Student: What is the target, and where does the binder sit?

Tutor: It comes from bacterial inosine-5'-monophosphate dehydrogenase, an enzyme of guanine nucleotide synthesis. An 85-residue minibinder lies along an exposed stretch of its chain and the neighbouring strands. The structures and changes in binding are all computed, and none is measured.

Student: Here is the target sequence: MMVSDILAKKGSEVATIDSSKKVSNAIRLLHDKHIGALIVTDNEQNIAGIITERDILHMYAEKSSAAENMYVKDIMTPSDKLIVGDENNDLEYVMTVMSENRIRHLPIIRERGKIAGIISIGDVIKALLKNAEHERKMLSDYIEGKYPA

And here is the starting binder: GPDARRTVELYAGRPRSEAEADRIRRRIKAALRAVLGDLSRAQIFPKNGYLLVVVSDATEAEVERLLAEFAARGVPARVKPSSDR

The two are predicted to dock like this:
Amino acid sequence: MMVSDILAKKGSEVATIDSSKKVSNAIRLLHDKHIGALIVTDNEQNIAGIITERDILHMYAEKSSAAENMYVKDIMTPSDKLIVGDENNDLEYVMTVMSENRIRHLPIIRERGKIAGIISIGDVIKALLKNAEHERKMLSDYIEGKYPA
Amino acid sequence: GPDARRTVELYAGRPRSEAEADRIRRRIKAALRAVLGDLSRAQIFPKNGYLLVVVSDATEAEVERLLAEFAARGVPARVKPSSDR
């Protein structure tokens, strides 16, 4: 099972926010879209970074009331430190990357640095659970076919 | 031709620590400035244990100069094969 399989199922729309927007704008988008991460873009629509609910939580824990005046670019993970994946990565590799780097969201880029999507730890878990249920069903059907009625 | 422009991807460095990654990123940025003038046409992403460098609107001459600058700065690099046909 590959990243491309998950992206095909969840769709190609990627939630983004401009790096010059305020954190309050990011909070609204995360809330309204029921998602944990936004791709941050610059003026030329290049990937500038990622901003997550965890980033915002850490910011408020460290800066309290000063946080309301901060910009997305001030707290985001910048693109040159943004670990990314590939559509051809398998889910075992994605799990390893997420675990080793303690990240819950992996942006996926295709050729020429274009954003293809974001894979969350929840997306991975959902895909693995569906695969395990499918394998269980196949094993159950095999066992039933091996035992005469 | 040699004057054609395209987006090019380079695999650069294989940092083994955050401190090494920071040093390699600085060297990559210096090489990009030396060849391209600024960073507006370039992005860097950590990917699969290396730093992926994406350069927009690059000529083959610019790519060769970048590889030479990376080598001069001690950053092993190679062009990612293209499927642009």

The first step combines the binder mutations S40E and S83H. What happens?

Tutor: Both are in loops. S40 grazes the target's E44 and N46, while S83 hydrogen-bonds to its E111. The pair is predicted to weaken binding and gives no reliable pose, so neither can be singled out. The start remains the working design.

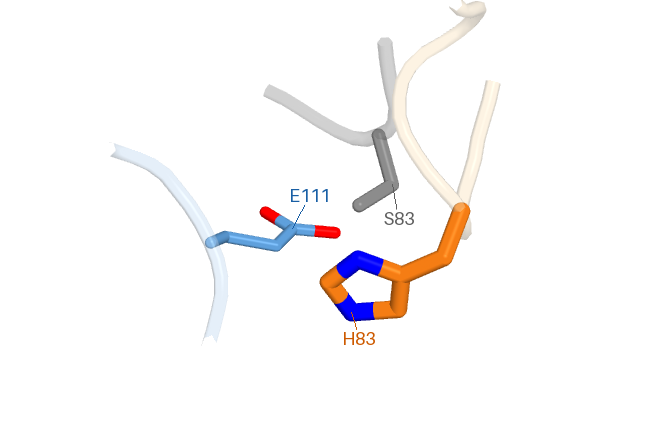
S83H is overlaid on the earlier pose near E111, with the old side chain gray, the new one orange and target residues blue. These views use one predicted model apiece and draw its polar contacts as dashes; the text goes by what most predictions agree on, which may be fewer bonds.

Student: What about Q43R, in the binder's second strand?

Tutor: Q43 rests against the target's N46 and hydrogen-bonds to its I47 backbone. Arginine is predicted to weaken binding. Its placement is uncertain, but it may lack glutamine's geometry for that bond.

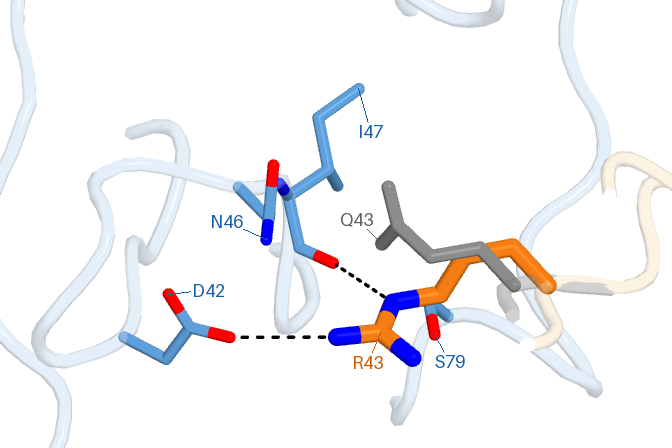
Q43R is shown with target residues D42, N46, I47 and S79.

Student: And F45N, on the same strand?

Tutor: F45 nestles against the target's I47, S79, V84 and I109. The mutation is predicted to weaken binding, with no dependable pose. A small polar group probably covers this mostly hydrophobic patch poorly.

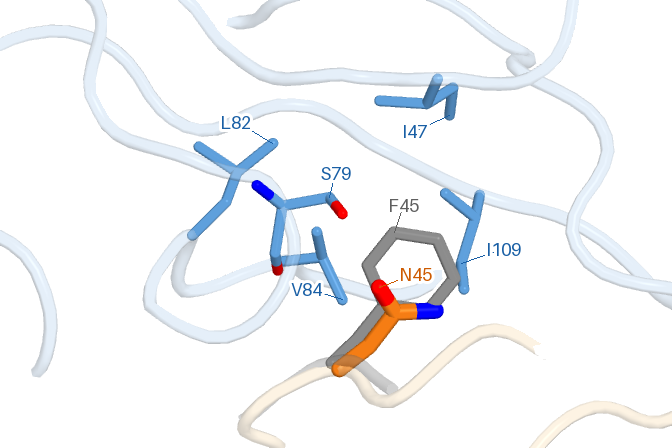
F45N is overlaid on the earlier pose beside target I47, S79, L82, V84 and I109.

Student: How does I44N fare?

Tutor: I44 makes a backbone-to-backbone hydrogen bond with the target's D80. Weaker binding is predicted, and the pose is unresolved. Asparagine favors strands less than isoleucine does, which might unsettle that pairing.

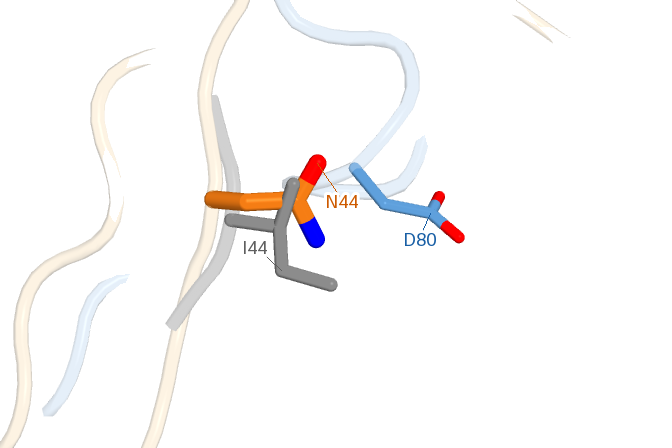
I44N is shown beside target D80.

Student: What does D84L do?

Tutor: The binder's D84, in a loop, only brushes the target's R112. Predicted binding is about unchanged, though the pose is doubtful. The working design stays.

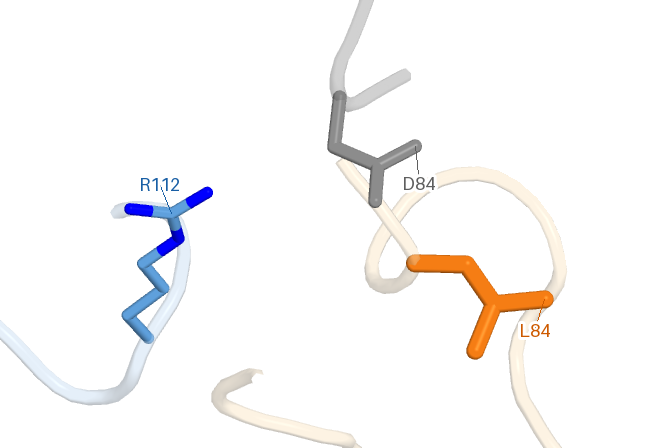
D84L is overlaid on the earlier pose near target R112.

Student: What about K47E?

Tutor: K47, in the second strand, lies against the target's V84 and D86, forming a salt bridge with the latter. Glutamate is predicted to weaken binding. No trustworthy pose emerges, but repulsion from D86 is plausible.

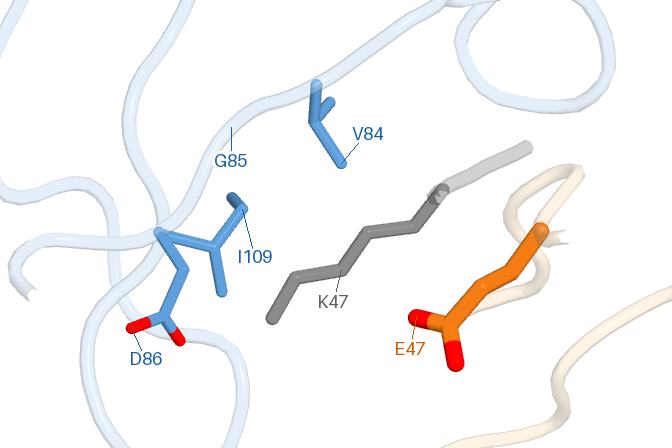
K47E is shown with target V84, G85, D86 and I109.

Student: And K47L?

Tutor: It replaces the same salt-bridging lysine, and is predicted to strengthen binding greatly, so it enters the working design. Leucine packs against the target's V84 and G85. The binder's N48 switches its hydrogen bond from target Y93 to D86, while binder F45 and V54 lose touch with target I109 and G113, respectively. Hydrophobic packing seems worth more here than an exposed salt bridge.

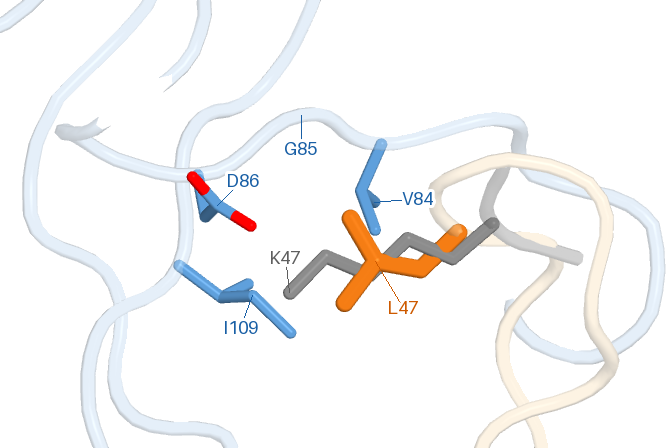
K47L is shown with target V84, G85, D86 and I109.

Student: What happens with F45L?

Tutor: F45 now covers the target's I47, S79 and V84. Leucine is predicted to weaken binding sharply, leaving no reliable pose. Taken with asparagine, this suggests the patch needs the broad aromatic ring, beyond hydrophobicity alone.

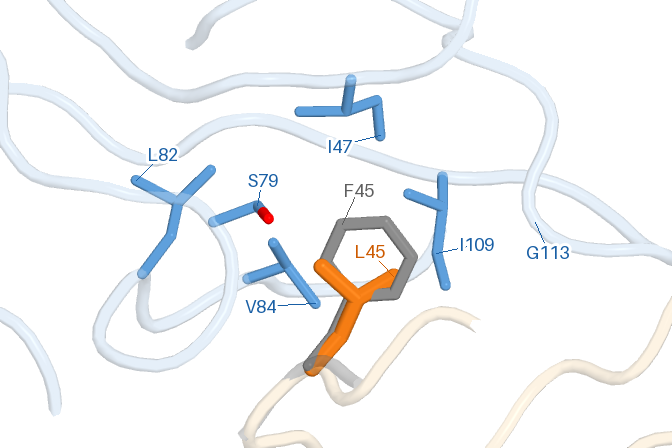
F45L is shown among target I47, S79, L82, V84, I109 and G113.

Student: And D38S?

Tutor: This loop aspartate has no lasting contact with the target. Predicted binding holds level, serine makes no steady contact either, and the mutation is left out.

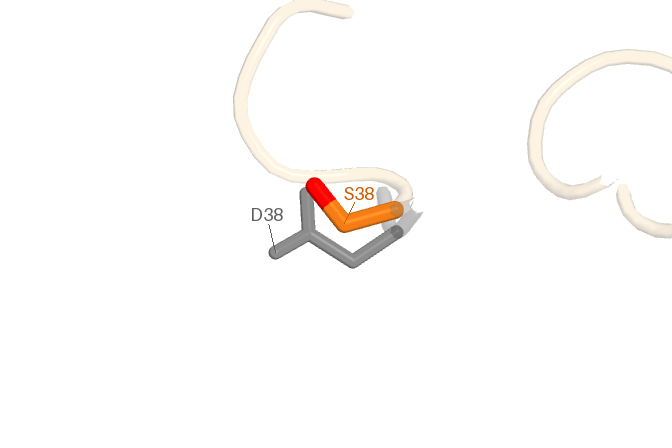
D38S is shown with no target residue close enough to draw.

Student: What about D22F with S83I?

Tutor: D22, in the first helix, grazes the target's K81, and S83 now just brushes its E111. Together they are predicted to weaken binding greatly, with an uncertain pose. Such faint contacts do not explain the loss, and either mutation could be responsible.

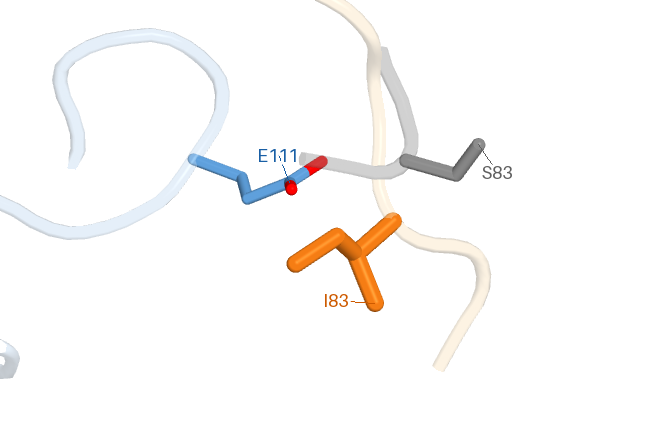
S83I is shown near target E111.

Student: How about R25Q with Q43M?

Tutor: R25, in the first helix, hydrogen-bonds to the target's D80 backbone and leans on D80 and K81, close to the latter's like charge. Q43 still meets target N46 and the I47 backbone. The pair is predicted to weaken binding severely, with no dependable pose. Glutamine is shorter than arginine and methionine lacks an amide, so both hydrogen bonds may suffer, but the effects cannot be separated.

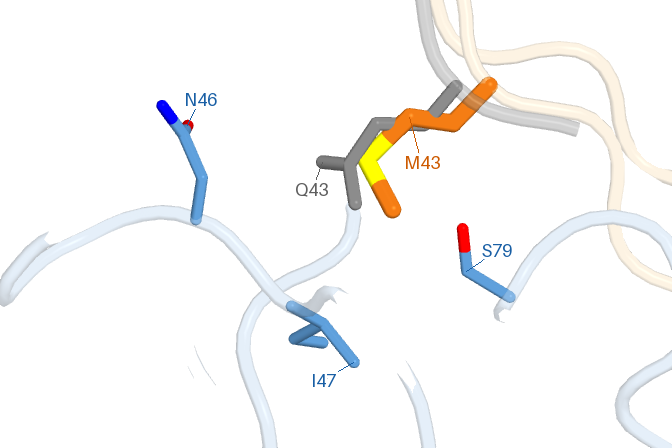
Q43M is shown with target N46, I47 and S79.

Student: What does P46R do?

Tutor: P46, in the second strand, touches the target's D80 through I83 and makes a backbone hydrogen bond with its V84. Arginine is predicted to strengthen binding and is carried forward. It keeps the V84 bond and I83 packing, and adds a backbone bond to target L82. Proline has no backbone NH to donate, so the gain probably reflects fuller strand pairing. The binder's R25 also no longer sits near the charge of target K81.

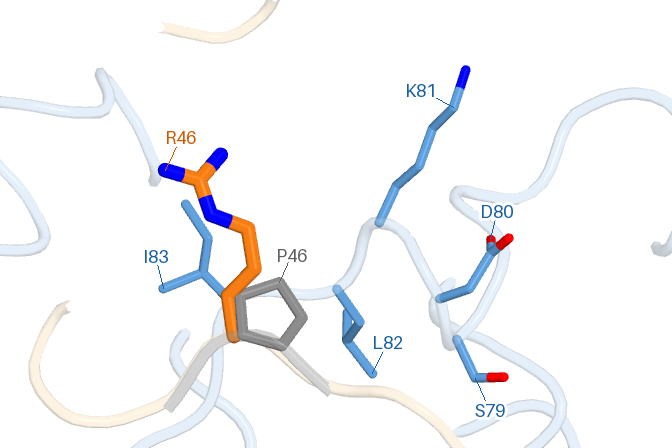
P46R is shown along target S79, D80, K81, L82 and I83.

Student: And I24V with L51F?

Tutor: Neither I24, in the first helix, nor L51, in the third strand, steadily touches the target. The pair is predicted to strengthen binding, and both join the working design. V24 still makes no steady contact, F51 grazes the target's D80, and the binder's K29 now packs against D80. The helix may settle differently, though neither mutation can take the credit alone.

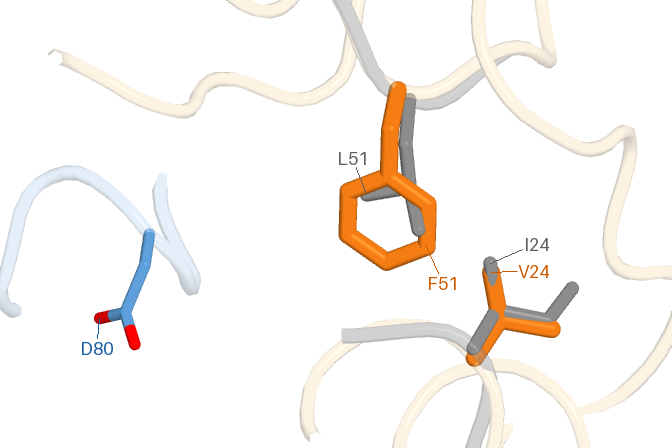
L51F and I24V are shown with target D80.

Student: What about R26A with D38S?

Tutor: Neither the helical R26 nor D38 has a regular contact with the target. Predicted binding is essentially unchanged, so neither is kept. The replacements make no steady contacts, although the binder's D84 now lies near the like-charged target E111.

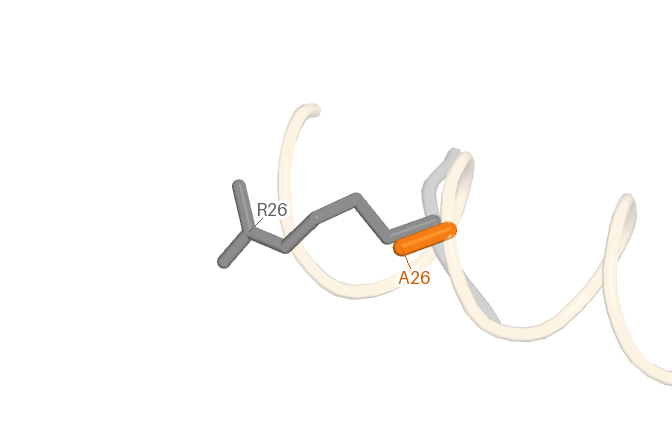
R26A is shown with no target residue close enough to draw.

Student: And D38S alone, on this working design?

Tutor: D38 still has no steady partner on the target. Again no real change in binding is predicted, and serine finds no partner either.

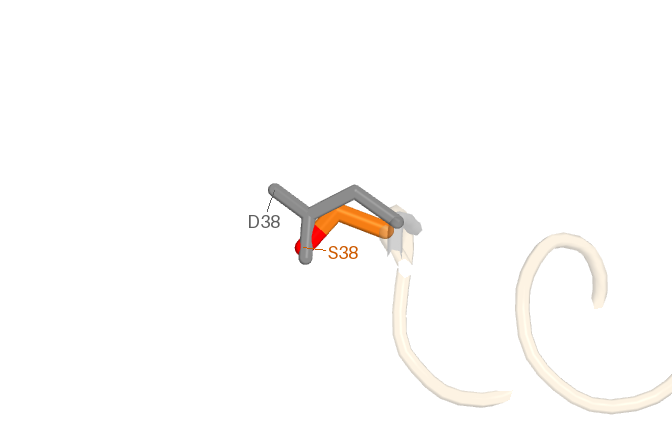
D38S appears with no target residue in drawing range.

Student: How does A4E fare?

Tutor: A4, in the N-terminal loop, makes no consistent target contact. Predicted binding stays much the same, with glutamate also unengaged, so alanine remains.

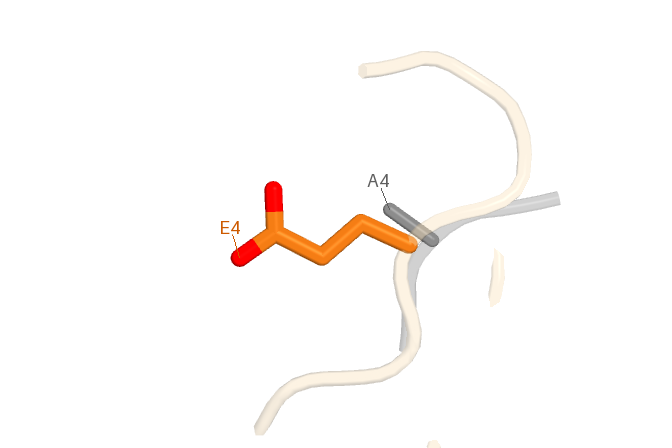
A4E appears with no target residue in drawing range.

Student: What does I44N do in this background?

Tutor: I44 now packs against the target's D80 as well as bonding to its backbone. Asparagine is again predicted to weaken binding. The packing survives but the hydrogen bond disappears, supporting the idea that isoleucine holds the strand in shape.

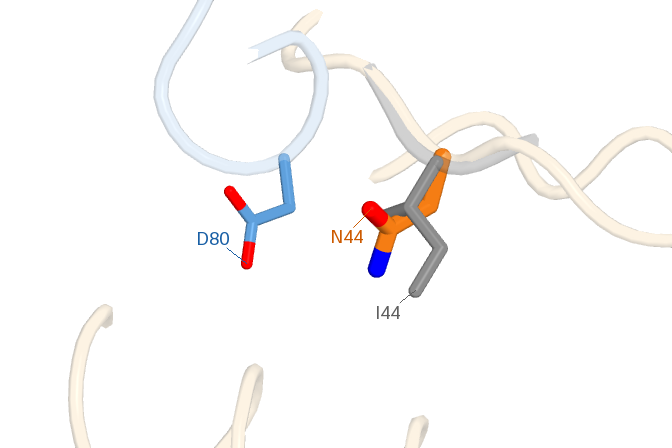
I44N is shown next to target D80.

Student: And L47A?

Tutor: L47 lies across the target's V84, G85 and D86. Alanine is predicted to weaken binding greatly, and only skims target I83 and V84. The binder's N48 now reaches target V97, E100 and N101, its E9 loses target R112, and its K29 stops packing against target D80. A methyl group seems too small to keep the binder from shifting.

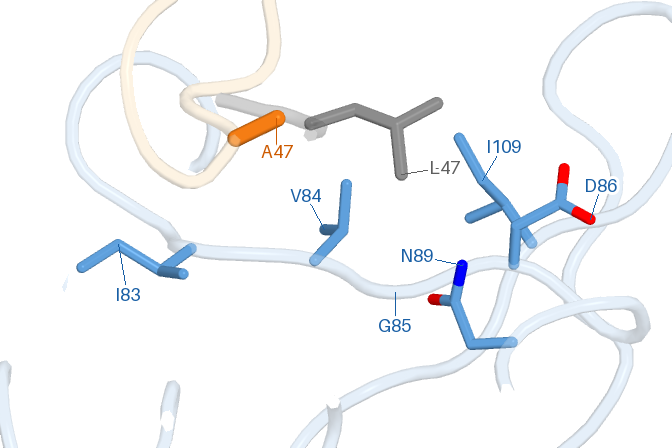
L47A is shown with target I83, V84, G85, D86, N89 and I109.

Student: Which design comes out best overall?

Tutor: The one carrying K47L, P46R, I24V and L51F. It is predicted to bind far more strongly than the start, with a confidently modelled interface.

Its sequence is: GPDARRTVELYAGRPRSEAEADRVRRRIKAALRAVLGDLSRAQIFRLNGYFLVVVSDATEAEVERLLAEFAARGVPARVKPSSDR

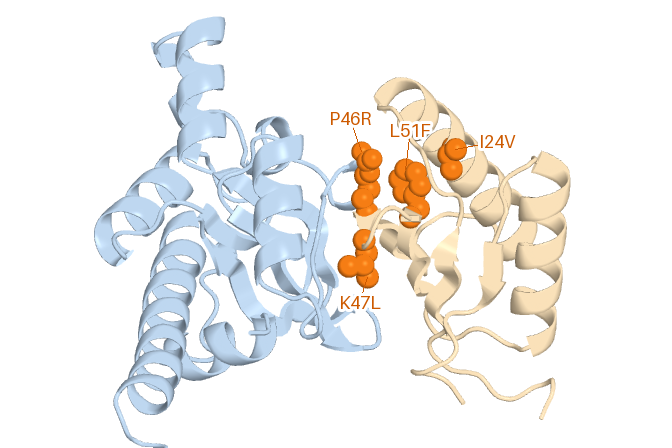
The final complex has the target in pale blue, the binder in pale orange and the side chains that differ from the start as orange spheres.

Student: So what does this target want from a binder?

Tutor: The predictions favor a strand, binder positions 43 to 47, whose backbone pairs with the target's D80, L82 and V84. They favor glutamine at 43 for the target's I47 backbone, strand-forming isoleucine at 44, and an aromatic ring at 45 over target I47, S79 and V84. Position 46 appears to need a free backbone NH, and 47 a sizeable hydrophobic side chain against target V84 through D86.

Around that strand, the binder's basic R25 and K29 hold target D80, its N48 hydrogen-bonds to target D86 and N89, and its T7, E9 and V54 meet target R112, though none of these is varied alone. V24 and F51 are favored as a pair, while positions 4, 26 and 38 tolerate the changes tried. The predictions argue against arginine at 43, asparagine at 44, smaller side chains at 45, proline at 46, and charge or alanine at 47.